The target is a 4-oxalocrotonate tautomerase domain-containing protein from Acinetobacter, possibly just one domain of it.

Target sequence: MLKVSICECRTRKEELEKALTNQIAELVNKFEIETGVNVRDIYLNFTDVSEIDRPDKYVFTSVTVRTLESD

The binder is an antibody Fv with this starting sequence: VH: EVQLQESGAELVRPGTSVKMSCKAAGYFFTYYTMGWVKQRPGHGLEWIGDIDPGDGKINYNEKFKGKATLTADTSSSTAYMQLSSLTSEDSALYYCARGLYLTPGAFAYWGQGTLVTVSA VL: DIVMTQSPASLSASVGETVTITCRASENVKSELTWYQQKQGKSPQLLVYNAYFLQEGVPSRFSGSGSGTQFSLKINSLQPEDFGSYYCQHDKSLPYTFGTGTKLEIK

Structure prediction before any mutation:
Amino acid sequence: MLKVSICECRTRKEELEKALTNQIAELVNKFEIETGVNVRDIYLNFTDVSEIDRPDKYVFTSVTVRTLESD
Amino acid sequence: EVQLQESGAELVRPGTSVKMSCKAAGYFFTYYTMGWVKQRPGHGLEWIGDIDPGDGKINYNEKFKGKATLTADTSSSTAYMQLSSLTSEDSALYYCARGLYLTPGAFAYWGQGTLVTVSA
Amino acid sequence: DIVMTQSPASLSASVGETVTITCRASENVKSELTWYQQKQGKSPQLLVYNAYFLQEGVPSRFSGSGSGTQFSLKINSLQPEDFGSYYCQHDKSLPYTFGTGTKLEIK
Repeated sequence: MLKVSICECRTRKEELEKALTNQIAELVNKFEIETGVNVRDIYLNFTDVSEIDRPDKYVFTSVTVRTLESD
Repeated sequence: EVQLQESGAELVRPGTSVKMSCKAAGYFFTYYTMGWVKQRPGHGLEWIGDIDPGDGKINYNEKFKGKATLTADTSSSTAYMQLSSLTSEDSALYYCARGLYLTPGAFAYWGQGTLVTVSA
Repeated sequence: DIVMTQSPASLSASVGETVTITCRASENVKSELTWYQQKQGKSPQLLVYNAYFLQEGVPSRFSGSGSGTQFSLKINSLQPEDFGSYYCQHDKSLPYTFGTGTKLEIK
């Protein structure tokens, strides 16, 4: 059951997306400036931990970064 | 690390102009908006405006239109602010400040400030 | 222009106490509110953006809350380095405006 309205959930999701983008941009830019290696992709991995009587549960587990080799 | 190095203090006469600089390092200069903020004792912090070095878009606080002119030089990674027709009200500490990637109004990194003193 | 009003204007507290600083906007700014700390003689430093999100490197004893017109910055278990001035600022619309400031002093 949602703890907030559907409209509030959409607003909170947009805020989360903005915050994640801002934080990822800072980390990626620091990495690229310091190493000279370009980041191509970032993958966010979630694991399905749903149970028979509690469906729709996922947990963030890890991040995978794909880079382009530097010169 | 992100660094914003501002130009040195200015002692200037009323009616003149001053141009200060903000040299950016440690990030891709054209990816982020650069803001400018005025601080005077007793008057707090005032947003002057910002410039996007990537596309050259400038926003001014209406209060500072005609007073402040913002420019940026991408080849030197330097933002500039010129103040014109100086009066004693312009005596202040002026910061450049860099926004976040999608939140340009959240100033994550600040220069050390340029002190402008307008004296007859 | 949206007017940002902070309270209290000044506050005395001891190391180890928990304090709350509030910020009120004259119009609805949603969650588009940022908190800064400024120590004497230094540049402001971003603490919280989007009302809730802690900037990298900011201790977890800081937290932001609120939306719309009423916002708070809470500092748990004050440390000696937390004394200074605190400002809120909205970025909902142009011009961005800052709060009147709160000076946090050691008791």

The site is a helical stretch of the target from Thr11 to Ile33. Binder residues are marked HC (heavy chain) or LC (light chain), unmarked residues are the target's, and numbering is sequential along each chain. Initially, the LC lies against Glu15, Ala19 and Gln23, CDR-H3 surrounds Asn22, and CDR-H1 reaches Glu32 and Ile33.

All structures and binding effects here are inferred by computation, not observed. Each design is compared with the template, the best design so far.

## Design 1

Lysine in place of HC Gly26, with glutamate in place of HC Leu102, is predicted to destabilize the complex. The lysine only grazes Asn29 and Ile33. The glutamate keeps the backbone hydrogen bond to Asn22 and the packing on Thr21, but loses Lys18 despite their opposite charges. Nonpolar contact with that lysine's long stem may matter more here than charge.

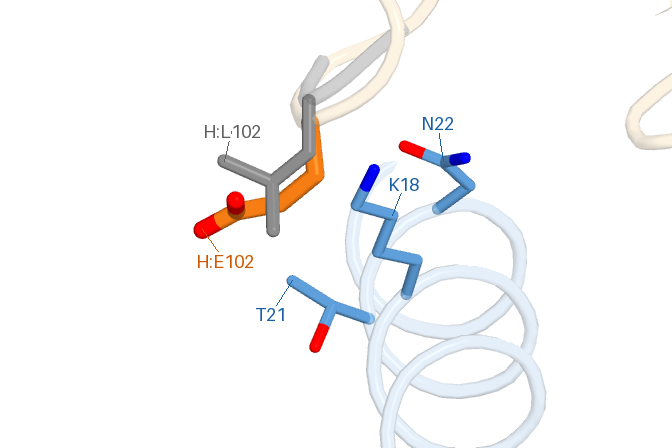
Glutamate (orange, new) in place of HC Leu102 (gray, old), with target Lys18, Thr21 and Asn22 in blue. These views use one predicted model apiece and draw its polar contacts as dashes; a bond that most other predictions lack is treated as absent in the text.

## Design 2

Histidine in place of HC Tyr32 and phenylalanine in place of HC Tyr101 give a poorer predicted binder. Phenylalanine preserves the contacts with Thr21, Ala25 and Asn22, while histidine brushes Glu26 but no longer Ala25 or Asn29. HC Leu102 also slips off Lys18, a loss that a new hydrogen bond from HC Tyr109 to Glu26 apparently cannot offset.

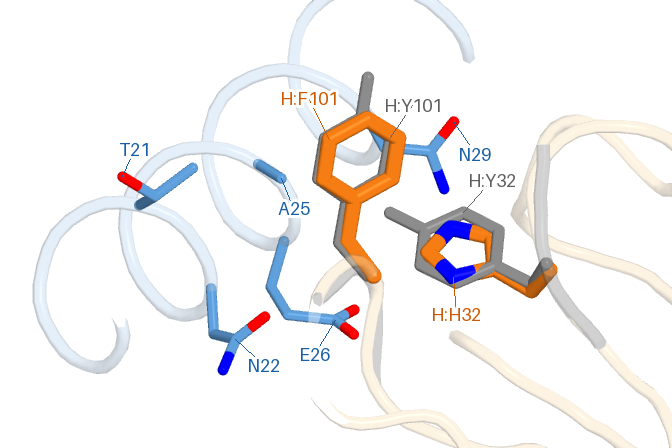
The HC Tyr32 and HC Tyr101 substitutions near Thr21, Asn22, Ala25, Glu26 and Asn29.

## Design 3

Tyrosine in place of HC Leu100, with leucine in place of HC Tyr101, is predicted to destabilize the complex severely. The original pair packs against Asn22, Thr21 and Ala25. The variant cannot be placed reliably, so crowding by the relocated ring is only a guess.

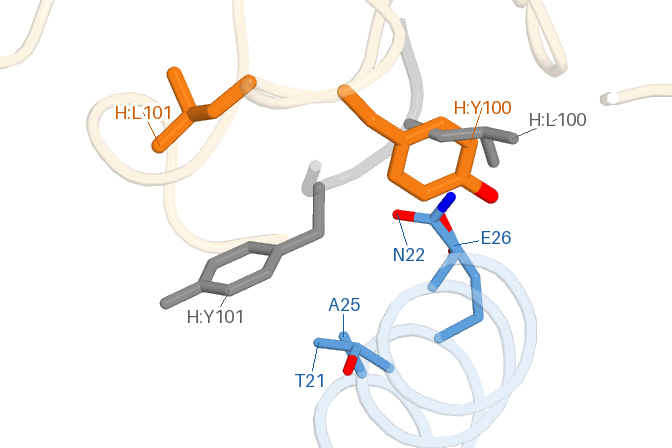
The HC Leu100 and HC Tyr101 substitutions, laid onto the template's pose beside Thr21, Asn22, Ala25 and Glu26.

## Design 4

With valine in place of LC Glu32 and asparagine in place of LC Tyr52, the Fv is a poorer predicted binder. The glutamate lay lightly against Lys18, and the tyrosine against Arg12 and Glu15. Neither shorter replacement holds a contact, and valine also removes a charge complementary to Lys18.

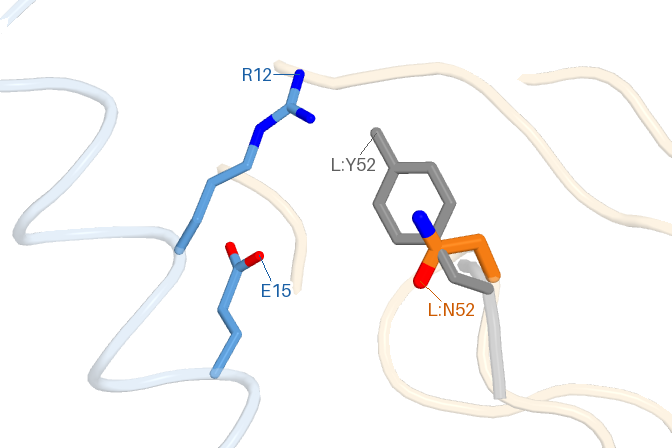
Asparagine in place of LC Tyr52, near Arg12 and Glu15.

## Design 5

Valine in place of HC Leu102 and arginine in place of LC Tyr52 are predicted to stabilize the complex. Valine keeps the leucine's contacts with Lys18, Thr21 and Asn22. Arginine turns a glancing contact into a salt bridge with Glu15 and packs on Arg12, while LC Ser31 adds packing on Glu15. The salt bridge plausibly outweighs repulsion between the arginines, though neither substitution is tested alone. Both enter the template.

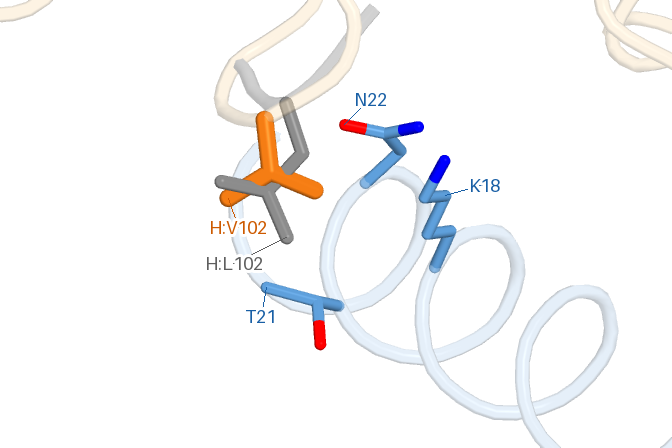
Valine in place of HC Leu102, beside Lys18, Thr21 and Asn22.

## Design 6

Valine in place of HC Gly26 and tryptophan in place of LC Asn50 make a much poorer predicted binder. Valine retains the backbone hydrogen bond to Asn29. Tryptophan packs on Glu15 and Lys18, where asparagine only skimmed Lys18 and Asn22, but its bulk seems to displace its neighbors. LC Glu32 loses the salt bridge it makes to Lys18 in the template, LC Tyr49 its hydrogen bond to Gln23, and LC Ser31 its packing on Glu15.

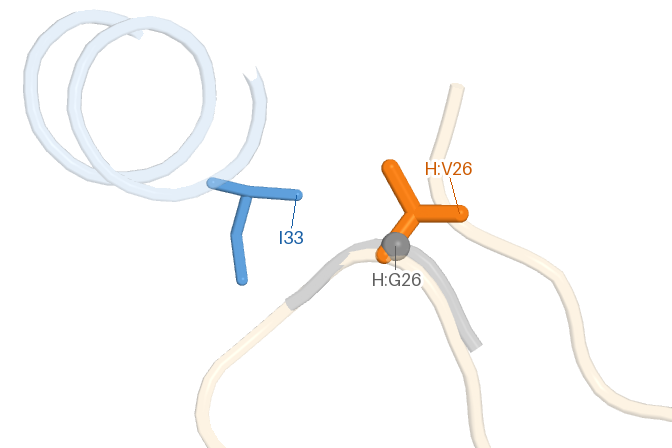
Valine in place of HC Gly26, near Ile33.

## Design 7

Leucine in place of HC Tyr27, with glutamine in place of HC Thr103, is predicted to destabilize the complex greatly. The tyrosine is peripheral to Asn29 and Ile33, whereas the threonine hydrogen-bonds to Asn22. Glutamine may be too long for that bond, but no dependable pose emerges to settle the question.

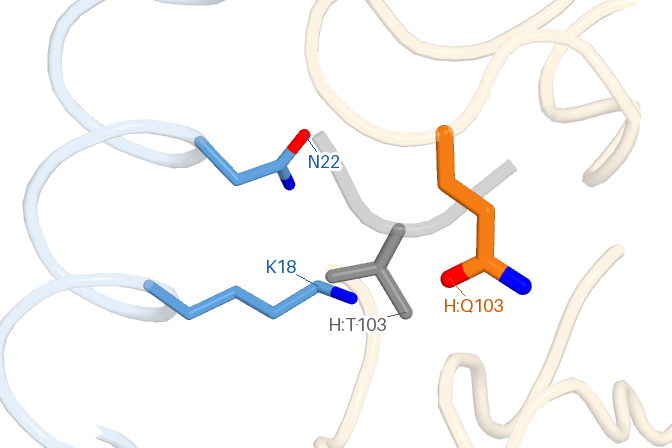
Glutamine in place of HC Thr103, near Lys18 and Asn22.

## Design 8

Methionine in place of HC Phe28 and lysine in place of HC Tyr109 yield a poorer predicted binder. The phenylalanine packs on Glu32 and Ile33 and bonds to Asn29 through its backbone. Flexible methionine keeps only a faint touch on Asn29, suggesting that a flat ring suits this surface. Lysine loses the tyrosine's slight contact with Glu26 and forms no salt bridge.

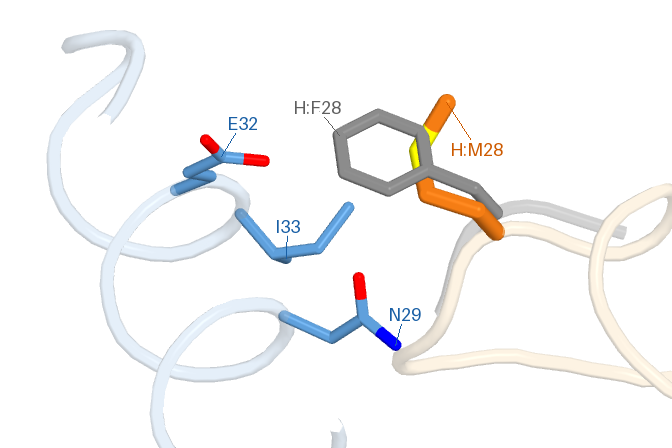
Methionine in place of HC Phe28, with Asn29, Glu32 and Ile33.

## Design 9

Tyrosine in place of HC Phe28, with glycine in place of HC Tyr101, is predicted to destabilize the complex sharply. The new tyrosine keeps the old contacts, adding packing on Asn29 and a hydrogen bond to Glu32. HC Leu100 and HC Tyr109 also gain contact with Glu26. Glycine is therefore the likelier culprit: it still bonds to Asn22, but uncovers Ala25 and may loosen the loop.

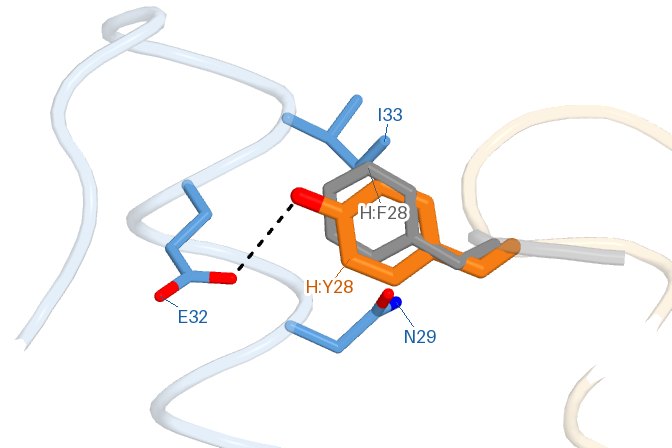
Tyrosine in place of HC Phe28, with Asn29, Glu32 and Ile33.

## Design 10

Tyrosine in place of both HC Val102 and LC Arg52 gives a far poorer predicted binder. The substitutions remove the charge that pairs with Glu15 and put a large ring where valine meets Lys18 and Thr21. The pose is too uncertain to show which matters more.

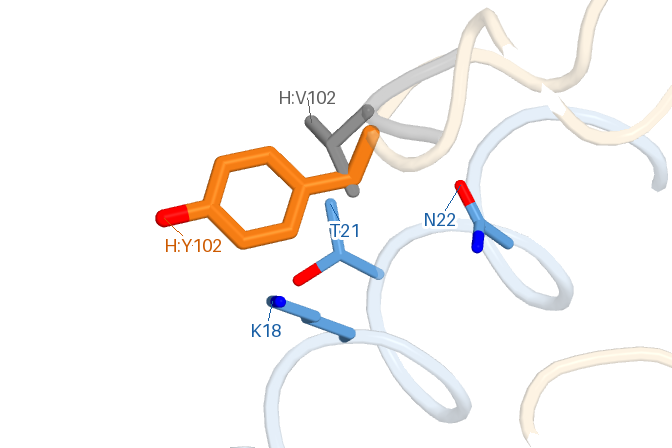
Tyrosine in place of HC Val102, near Lys18, Thr21 and Asn22.

## Design 11

Leucine in place of LC Asn50 and tyrosine in place of LC Phe53 make a better predicted binder. Leucine packs on Lys18 and Ala19, a nonpolar surface that asparagine left largely unused, without the disruption seen with tryptophan. Tyrosine keeps the ring against Glu15 and Ala19, and HC Phe28 gains packing on Asn29. Leucine looks the likelier contributor, and the template takes both substitutions.

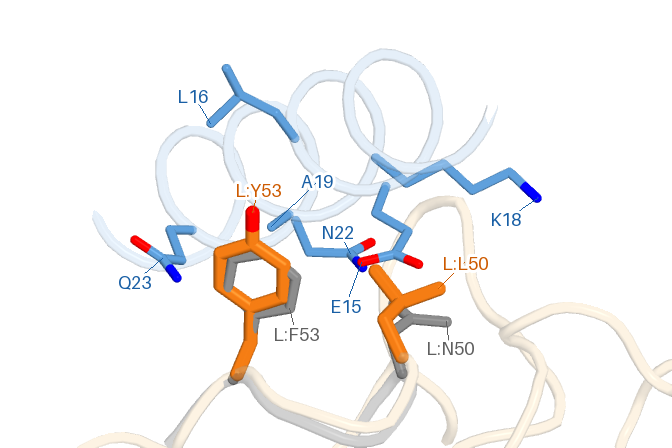
The LC Asn50 and LC Phe53 substitutions, with Glu15, Leu16, Lys18, Ala19, Asn22 and Gln23.

## Design 12

Tyrosine in place of LC Arg52 and phenylalanine in place of LC Tyr53, both reversions, are predicted to destabilize the complex. Tyrosine offers Glu15 a hydrogen bond instead of a salt bridge and leaves Arg12. Phenylalanine adds packing on Leu16, as HC Tyr101 does on Thr21, so the missing arginine is the more plausible cause.

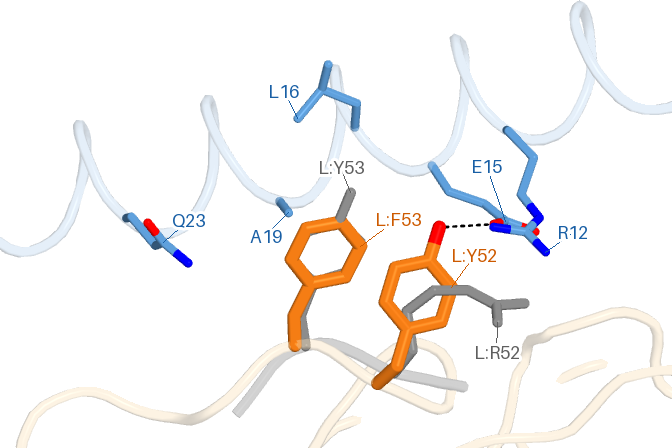
The LC Arg52 and LC Tyr53 substitutions, with Arg12, Glu15, Leu16, Ala19 and Gln23.

## Design 13

With tryptophan in place of HC Phe28 and aspartate in place of HC Tyr31, the Fv is a better predicted binder. Tryptophan keeps the contacts with Asn29, Glu32 and Ile33 and adds a hydrogen bond to Glu32, presumably through its ring NH. Aspartate hydrogen-bonds to Asn29, where the tyrosine had no lasting contact, and HC Thr103 now packs on Lys18. Either substitution could contribute, and both are carried forward.

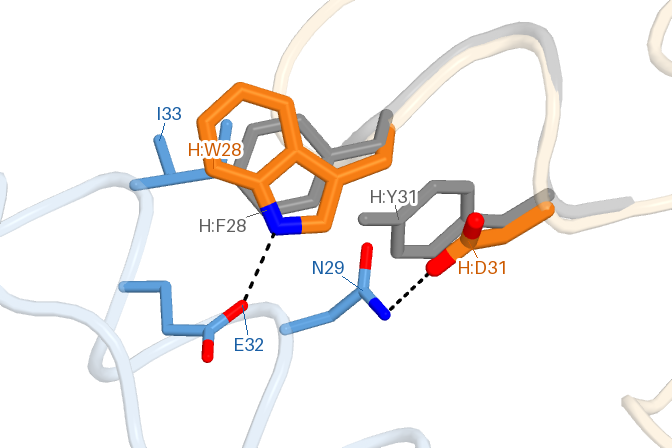
The HC Phe28 and HC Tyr31 substitutions, with Asn29, Glu32 and Ile33.

## Design 14

Tyrosine in place of both HC Val102 and LC Arg52, now on the newer template, is predicted to destabilize the complex. This time there is a pose to read. HC Tyr102 keeps the valine's contacts, and HC Thr103 gains a backbone hydrogen bond to Asn22. LC Tyr52 packs on Arg12 but lets go of Glu15, again implicating the lost salt bridge.

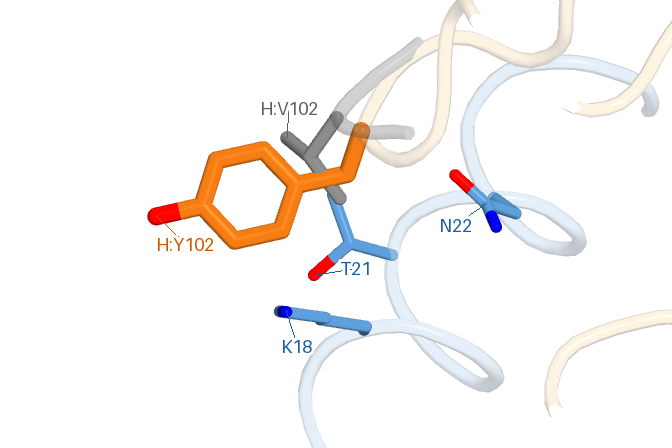
Tyrosine in place of HC Val102, with Lys18, Thr21 and Asn22.

## Design 15

Aspartate in place of HC Tyr32 and glutamate in place of LC Tyr53 produce a much poorer predicted binder. Aspartate loses the light contacts with Ala25, Glu26 and Asn29, while glutamate keeps Ala19 but loses Glu15. Each puts an acid near a target glutamate, so repulsion is likely. HC Gly26 and HC Tyr109 gain hydrogen bonds, but HC Asp31 loses its bond to Asn29, HC Trp28 its packing there, and HC Thr103 its packing on Lys18.

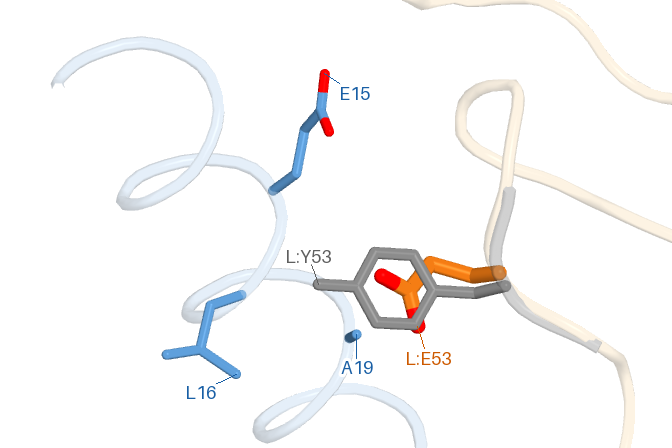
Glutamate in place of LC Tyr53, near Glu15, Leu16 and Ala19.

## Design 16

Phenylalanine in place of LC Tyr49, with arginine in place of LC Tyr53, is predicted to destabilize the complex. Without the hydroxyl, this framework residue loses its hydrogen bond to Gln23, and it also comes off Ala19. Arginine packs on Ala19 but fails to engage Glu15, suggesting that a ring serves better here than either charge. LC Arg52 also loses its packing on Arg12, and HC Thr103 its packing on Lys18.

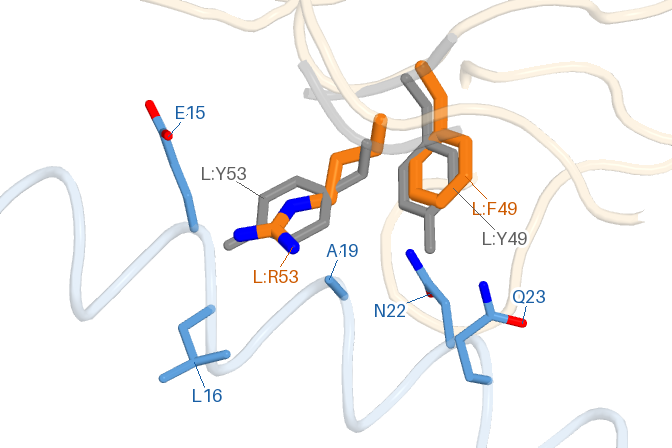
The LC Tyr49 and LC Tyr53 substitutions, with Glu15, Leu16, Ala19, Asn22 and Gln23.

## What the target wants

Design 13 is the best overall, a far better predicted binder than the start, with a confidently modelled interface. It carries HC Trp28, HC Asp31, HC Val102, LC Leu50, LC Arg52 and LC Tyr53.

Final sequence: VH: EVQLQESGAELVRPGTSVKMSCKAAGYWFTDYTMGWVKQRPGHGLEWIGDIDPGDGKINYNEKFKGKATLTADTSSSTAYMQLSSLTSEDSALYYCARGLYVTPGAFAYWGQGTLVTVSA VL: DIVMTQSPASLSASVGETVTITCRASENVKSELTWYQQKQGKSPQLLVYLARYLQEGVPSRFSGSGSGTQFSLKINSLQPEDFGSYYCQHDKSLPYTFGTGTKLEIK

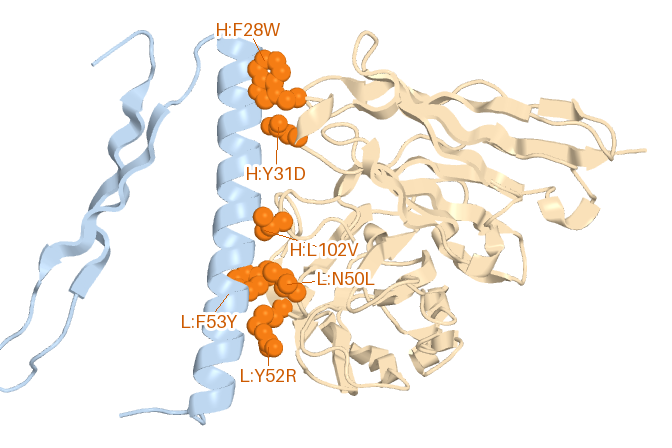
The final complex, with the target pale blue, the binder pale orange and side chains that differ from the start as orange spheres.

Substitutions came in pairs, so individual preferences remain inferences. At the center, the predictions favor keeping CDR-H3 around Asn22: HC Leu100 packed against it, HC Tyr101 covering Thr21 and Ala25, compact HC Val102 on Lys18 and Thr21, and short, polar HC Thr103 hydrogen-bonding to Asn22. HC Arg98, never varied, pairs with Glu26.

Toward the start of the site, they favor LC Arg52 opposite Glu15, LC Glu32 opposite Lys18, medium-sized nonpolar LC Leu50 over Lys18 and Ala19, a ring at LC 53, and the LC Tyr49 hydroxyl for Gln23. At the far end, they favor an aromatic hydrogen-bond donor at HC 28 for Glu32 and Ile33, and a short acceptor at HC 31 for Asn29.

They argue against removing the ring at HC 101, lengthening HC 103, putting a bulky ring at LC 50, giving up the salt bridge at LC 52, and placing acids at HC 32 or LC 53 beside the target's glutamates.